# Minibinder design review: the LtxB peptidase C39 domain

The target was the peptidase C39 domain of the leukotoxin export ATP-binding protein LtxB from Aggregatibacter actinomycetemcomitans.

Target sequence: QKNTNLALQALEVLAQYHNISINPEEIKHKFDIDGHGLNQTKWLLAAKSLGLKVRTANKTVDRLPFLHLPALAWRDDGEHFILLKIDQETDRYLIFDLIQKNPIVLDKNEFEERYQSKVILI

Starting binder sequence: IPLSSMTRTERFDVFARRIIGFAPYLQRNGGSLSDFVAFLRQLFADDDEAYEAAGDADDYDGDSNDADLLRRQ

Predicted structure:
Amino acid sequence: QKNTNLALQALEVLAQYHNISINPEEIKHKFDIDGHGLNQTKWLLAAKSLGLKVRTANKTVDRLPFLHLPALAWRDDGEHFILLKIDQETDRYLIFDLIQKNPIVLDKNEFEERYQSKVILI
Amino acid sequence: IPLSSMTRTERFDVFARRIIGFAPYLQRNGGSLSDFVAFLRQLFADDDEAYEAAGDADDYDGDSNDADLLRRQ
Repeated sequence: QKNTNLALQALEVLAQYHNISINPEEIKHKFDIDGHGLNQTKWLLAAKSLGLKVRTANKTVDRLPFLHLPALAWRDDGEHFILLKIDQETDRYLIFDLIQKNPIVLDKNEFEERYQSKVILI
Repeated sequence: IPLSSMTRTERFDVFARRIIGFAPYLQRNGGSLSDFVAFLRQLFADDDEAYEAAGDADDYDGDSNDADLLRRQ
């Protein structure tokens, strides 16, 4: 089953992390009128309307350990995940899996299968 | 043993064990997103204290300086 609202779930987590309460139904009403989920442009508009300071970046895997985390790893198919922490020495990546709603640790190969070199920084 | 005396890999392991161990509790109780996020914030705060013991500057607005690239490893 595809979860076309994973972008909204990511926004709920990240906004609350930054002490911003959101009403997901209001966000859907304002920004997801057609019900197909938030594309990246709409996600950024929604995040900015909440007061978040967000920007996109294209980052290869080797650039990720230097980023301010948590960050949103953006996927073109909508299966986004939240990057929480990285251990460069063992090439392990702690993410929040939005489908399973669980944190998980991925090894380098597993991470590279998911990661599409796009992040939203907050 | 304080987090500041651990290697980076040891701190990663502690962080991961704590958040992974918390998630089943949250799921079982129909858990609130805010409880998960509060726990996550505490984990980052503890890790930040260990990192600041090493003397690095904190982020001051998040999008205007090199601190974003070097804040945490």

All structures and outcomes here were predicted computationally, and none was tested by experiment.

## The two helices and the tail

The binder with T9K+F36Q+D47E was predicted to bind far less avidly than the starting design. In the binder's first helix, Thr9 had hydrogen-bonded to target Asp87, whereas Lys9 lay against target Thr90 and brought a positive charge near target Arg92. In the second helix, Phe36 had rested on target Phe96, which the polar Gln36 only grazed. Glu47 kept the salt bridge that Asp47 had made with target Lys85. Charge repulsion and lost nonpolar contact were both plausible causes, but their effects could not be separated. The edits were dropped.

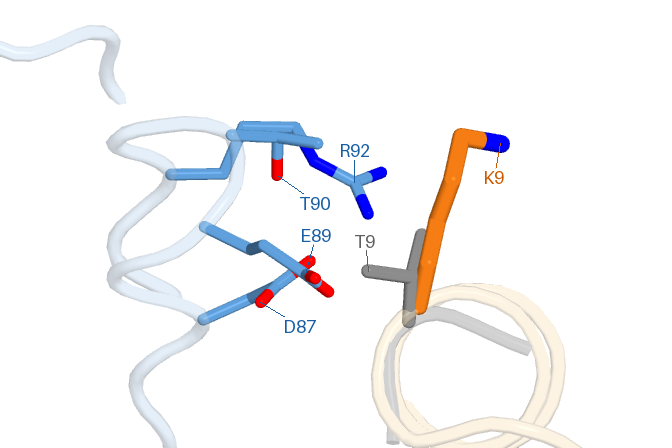
T9K beside target Asp87, Glu89, Thr90 and Arg92, with the old side chain in gray, the new one in orange and target residues in blue. Dashes in these pictures mark polar contacts in a single prediction; the text follows the consensus of the predictions, so the two can differ.

With L70R in place, the modelled binder appeared to outbind the starting design slightly. In the binder's tail, Leu70 had shared a backbone hydrogen bond with target Phe66. Arg70 made a backbone hydrogen bond to target His68 instead, and binder Asp68 gained contact with target Leu121. Since the arginine formed no salt bridge, the small gain may have come from a repositioned tail. This became the best design so far.

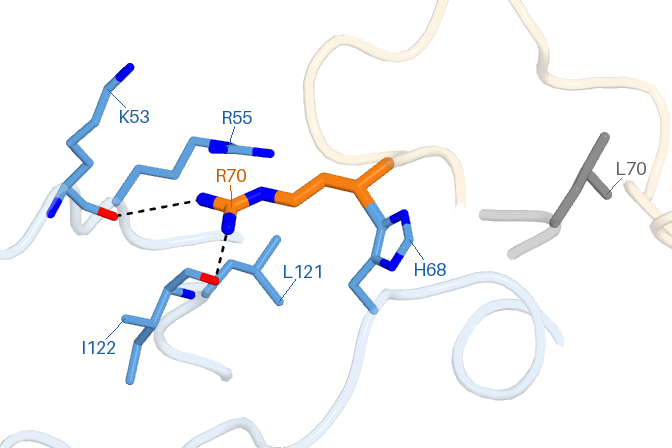
L70R, with the old binder overlaid on the new pose, near target Lys53, Arg55, His68, Leu121 and Ile122.

The next edit was F36L, and the resulting binder was predicted to be about as tight as the best design so far. Leu36 met target Phe96 from the second helix, as Phe36 had, suggesting that this contact did not require an aromatic ring on the binder. Nearby, binder Ser34 gained a hydrogen bond to target Gln16, while binder Leu40 lost contact with target Tyr17. Phe36 was retained.

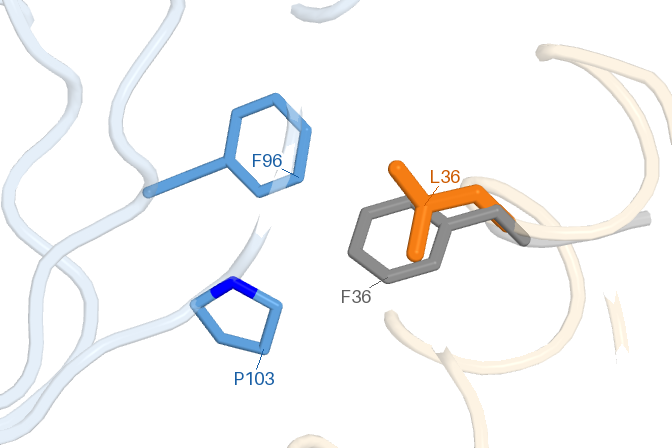
F36L beside target Phe96 and Pro103.

## The first helix along target Lys101 to Pro103

With A23Q+Q27K+Y51A, predicted binding improved over the best design so far. Binder Ala23 had scarcely reached target Pro103, but the longer Gln23 lay against it and hydrogen-bonded to the backbone of target Lys101. Lys27 brushed target Gln100 and Lys101, whereas Gln27 had by then lacked a steady partner. Neither Tyr51 nor Ala51, in the second helix, made lasting contact with the target, although binder Tyr60 newly settled against target Leu67 and His68. Better reach from position 23 was a plausible contribution, but no edit was isolated. All three were carried forward.

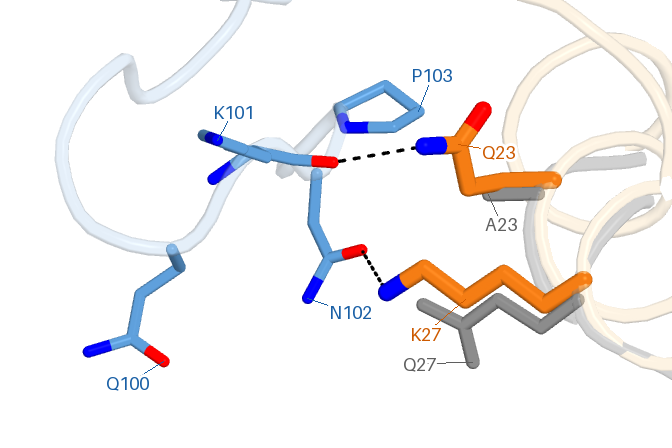
A23Q+Q27K along target Gln100, Lys101, Asn102 and Pro103.

For Q23M, the prediction was that binding went up relative to the best design so far. Binder Met23 gave up the glutamine's hydrogen bond to the backbone of target Lys101 and kept the contact with target Pro103. A flexible nonpolar side chain may have suited the proline ring while costing less to remove from water, though the contacts alone did not explain the gain. Met23 was kept.

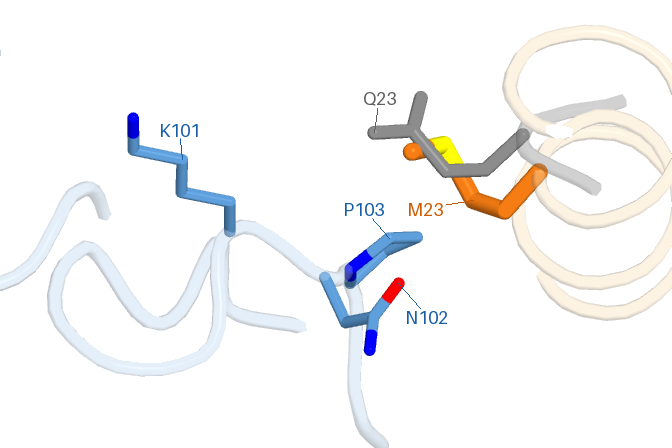
Q23M beside target Lys101, Asn102 and Pro103.

## The target's strands and the binder's long loop

With A16L+D59M+D63E, the binder was computed to hold the target about as firmly as the best design so far. In the first helix, Leu16 kept the alanine's contact with target Leu94 and also reached target Val105. However, binder Phe12 lost Val105 and binder Ile19 lost Leu94, so the added bulk may simply have displaced its neighbours. In the loop after the second helix, Met59 rested on target Phe66, which Asp59 had only skimmed. Glu63 formed a salt bridge with target Arg55, replacing the aspartate's backbone hydrogen bond there and its bridge to target Lys59. None of the edits was kept.

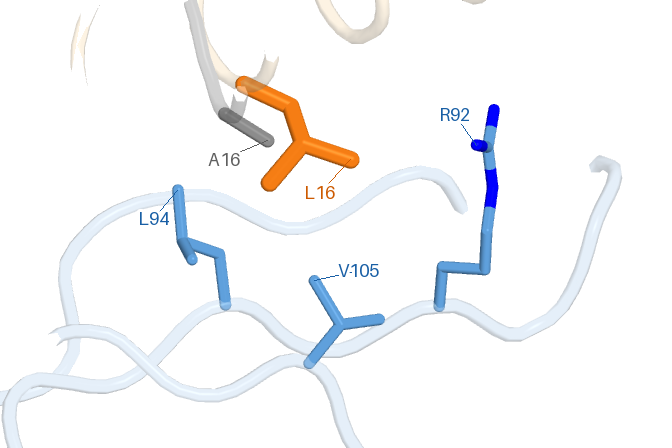
A16L among target Arg92, Leu94 and Val105.

The binder with D59E was expected to bind about as avidly as the best design so far. Both acids at this loop position made only glancing contact with target Phe66, so the extra length apparently offered little. Binder Asp61 and Asp63 lost their salt bridges to target Lys59, while binder Ser64 gained hydrogen bonds with target Lys59 and Arg63. Asp59 stayed.

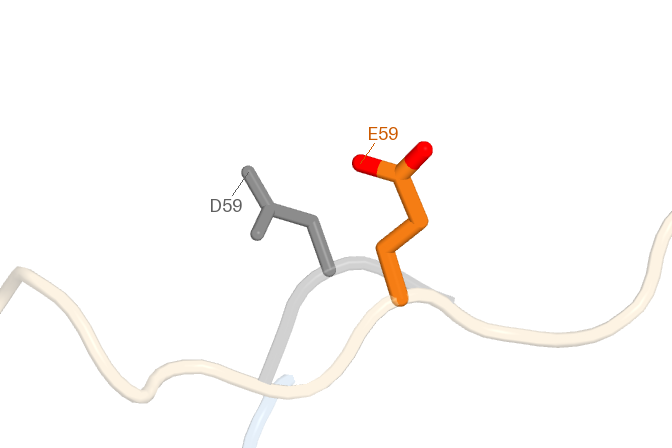
D59E, with no target residue near enough to be drawn.

With I20E in place, the modelled binder appeared to match the best design so far. Ile20, in the first helix, had leaned on target Pro103, whereas Glu20 hardly reached target Pro103 or Val105. Binder Met23 gained contact with target Phe96, and binder Lys27 hydrogen-bonded to the backbone of target Gln100 and Lys101, which may have offset the loss. The tolerance for a charge suggested a position at the rim of the interface. The edit was set aside.

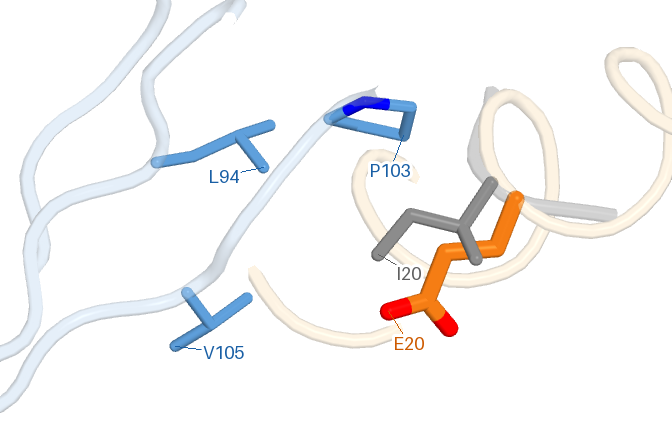
I20E near target Leu94, Pro103 and Val105.

## The second helix against target Val13 to Tyr17

The edit under evaluation was V37H, and it gave a far looser predicted binder than the best design so far. Binder Val37 had nestled against Val13, Gln16 and Tyr17 on a target helix. His37 kept the first two and hydrogen-bonded to Gln16, but lost Tyr17, and binder Leu33 came away from target Val13. The larger, more polar ring probably fitted poorly between the helices, at a cost the new hydrogen bond could not repay. Val37 was retained.

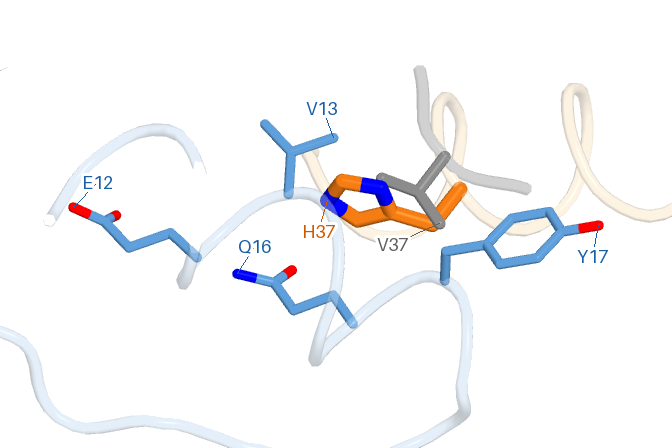
V37H against target Glu12, Val13, Gln16 and Tyr17.

## The middle of the first helix and the loop

With S5E+I19L+D63M, predicted binding held steady against the best design so far. Near the binder's N terminus, neither Ser5 nor Glu5 had a steady target partner. In the first helix, Ile19 had touched target Leu94 and Pro103, while Leu19 kept only Pro103. In the loop, Met63 exchanged the aspartate's bonds to target Arg55 and Lys59 for backbone hydrogen bonds with target Lys59 and Arg63, and lay along Arg63. The lost salt bridge seemed dispensable in this combination. The edits were not carried forward.

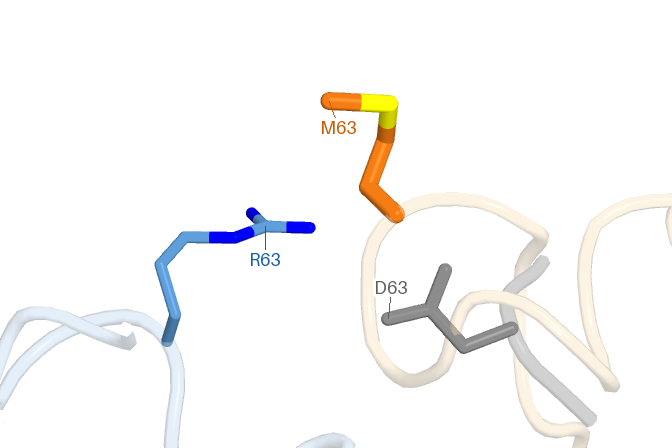
D63M beside target Arg63, with the old binder overlaid on the new pose.

The computed call for I19L+M23Q+D63M was that binding stayed level with the best design so far. Binder Leu19 again kept only target Pro103, and this time Met63 found no lasting partner. Gln23 regained its hydrogen bond to the backbone of target Lys101 and lay against target Asn102 in place of Pro103. The contacts did not explain why undoing Q23M had no clear cost, and methionine's advantage may have depended on the residues around it. This design was set aside.

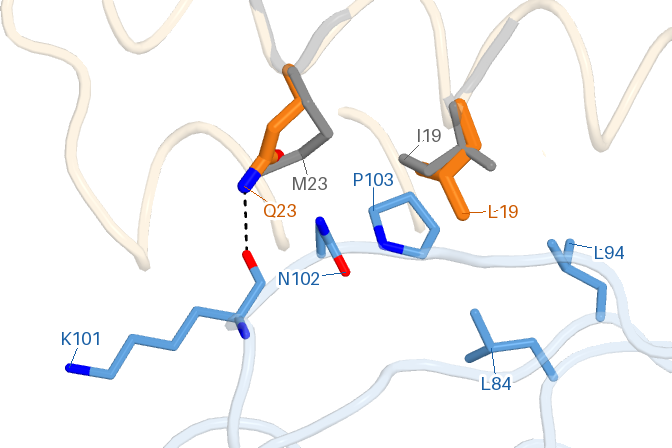
M23Q+I19L with target Leu84, Leu94, Lys101, Asn102 and Pro103.

With I19M, the binder was predicted to hold the target about as firmly as the best design so far. Binder Met19 kept the isoleucine's contact with target Pro103, left target Leu94 and reached target Leu84 and Phe96. This looked like an even exchange within one nonpolar patch, although binder Asp61 also lost its salt bridges to target Lys59 and Arg63. Ile19 stayed.

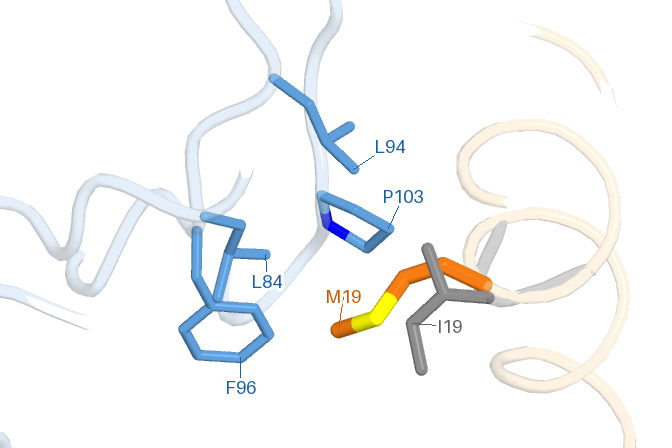
I19M among target Leu84, Leu94, Phe96 and Pro103.

The binder with I19L alone was expected to bind about as avidly as the best design so far. Binder Leu19 once more kept target Pro103 and lost target Leu94, while binder Phe12 gained target Tyr93. Isoleucine, leucine and methionine thus seemed interchangeable here, as might be expected on a forgiving hydrophobic surface. The edit was not kept.

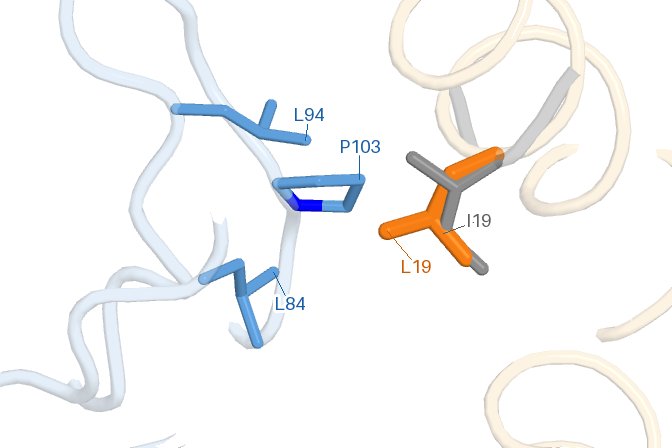
I19L among target Leu84, Leu94 and Pro103.

## The start of the first helix and the loop near target Phe66

With F12K+D61Y+S64Y in place, the binder was predicted to fall far short of the best design so far. It could not be placed reliably on the target, so its new contacts were unknown. Binder Phe12 had covered target Lys85, Ile86, Asp87, Arg92, Leu94 and Val105. In the loop, Asp61 had formed salt bridges with target Lys59 and Arg63 and a backbone hydrogen bond with target Phe66, while Ser64 had just grazed target Arg55. Replacing a broad ring with a positive charge near target Lys85 and Arg92 was a likely problem, but this design alone could not establish that. The edits were dropped.

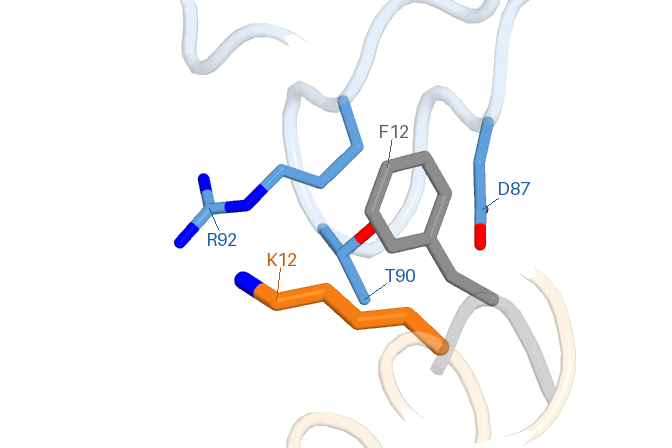
F12K near target Asp87, Thr90 and Arg92, with the old binder overlaid on the new pose.

Next came D59E+D61Y+S64E, which gave a predicted binder about as tight as the best design so far. Binder Tyr61 lost the aspartate's salt bridges but kept both the contact and the backbone hydrogen bond with target Phe66, a bond that needs no particular side chain. Glu59 only brushed target Pro65 and Phe66, and Glu64 had no steady partner. Tolerance of D61Y here pointed toward F12K as the cause of the preceding loss, although S64Y was never tested separately. The edits were not kept.

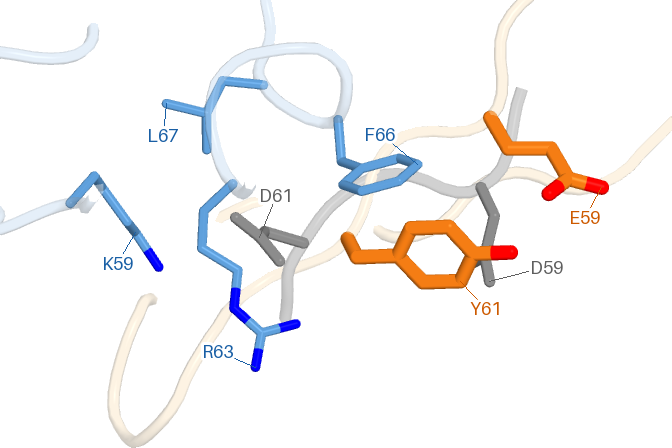
D61Y+D59E near target Lys59, Arg63, Phe66 and Leu67.

With T9H, predicted binding held steady relative to the best design so far. His9, in the first helix, preserved the threonine's hydrogen bonds to target Asp87 and Glu89, spread onto target Thr90 and added a backbone hydrogen bond to target Arg92. The wider contact brought no clear gain, perhaps because the binder's loop lost salt bridges at the same time. A mostly neutral hydrogen-bonding side chain seemed sufficient at this patch of mixed charge. Thr9 was retained.

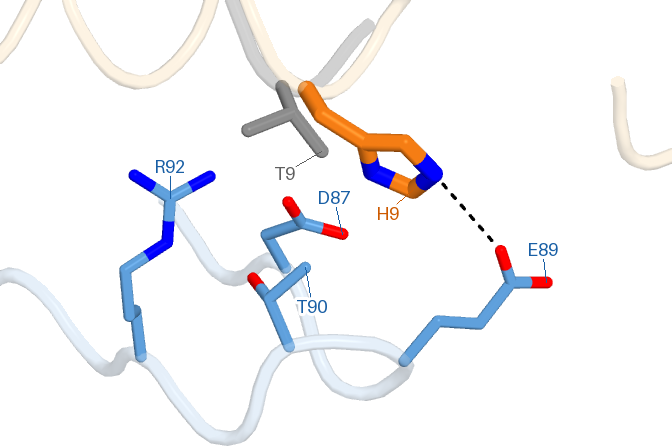
T9H beside target Asp87, Glu89, Thr90 and Arg92.

## The whole interface

The best design overall was the one produced by Q23M. It differed from the start by A23M+Q27K+Y51A+L70R and was predicted to bind far better, with a confidently modelled interface.

Final binder sequence: IPLSSMTRTERFDVFARRIIGFMPYLKRNGGSLSDFVAFLRQLFADDDEAAEAAGDADDYDGDSNDADLRRRQ

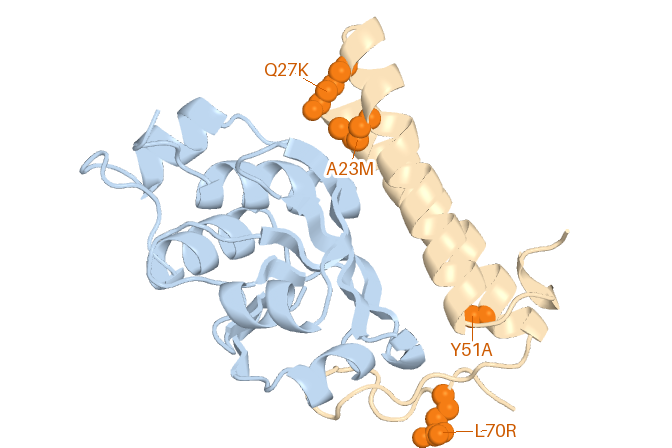
The final complex, with the target in pale blue, the binder in pale orange and the side chains that differ from the start as orange spheres.

The predictions favored a largely nonpolar face on two binder helices. On the first, Phe12, Phe15, Ala16 and Ile19 gathered around target Leu94, with leucine or methionine also acceptable at position 19. A long side chain at binder position 23 appeared to suit target Pro103, and methionine beat glutamine in the direct comparison. Lys27 and Ala51 were favored only as part of a group. Binder position 9 accepted threonine or histidine as a partner for target Asp87 and Glu89.

On the second helix, the predictions favored compact Val37 against target Val13, Gln16 and Tyr17, and phenylalanine or leucine at position 36 against target Phe96. Binder Leu40 and Phe44 covered target Tyr17 and Leu84 but were never varied. Binder Asp13 and Asp47 supplied acids for target Arg92 and Lys85.

Binder position 20 and the long loop were more permissive: the loop's salt bridges came and went with little predicted effect, and Arg70 gave only a slight gain. The clearest thing to avoid was a bulky polar residue at binder position 37. Lysine at binder position 9 or 12 and glutamine at 36 were also suspect, though each appeared only alongside other edits.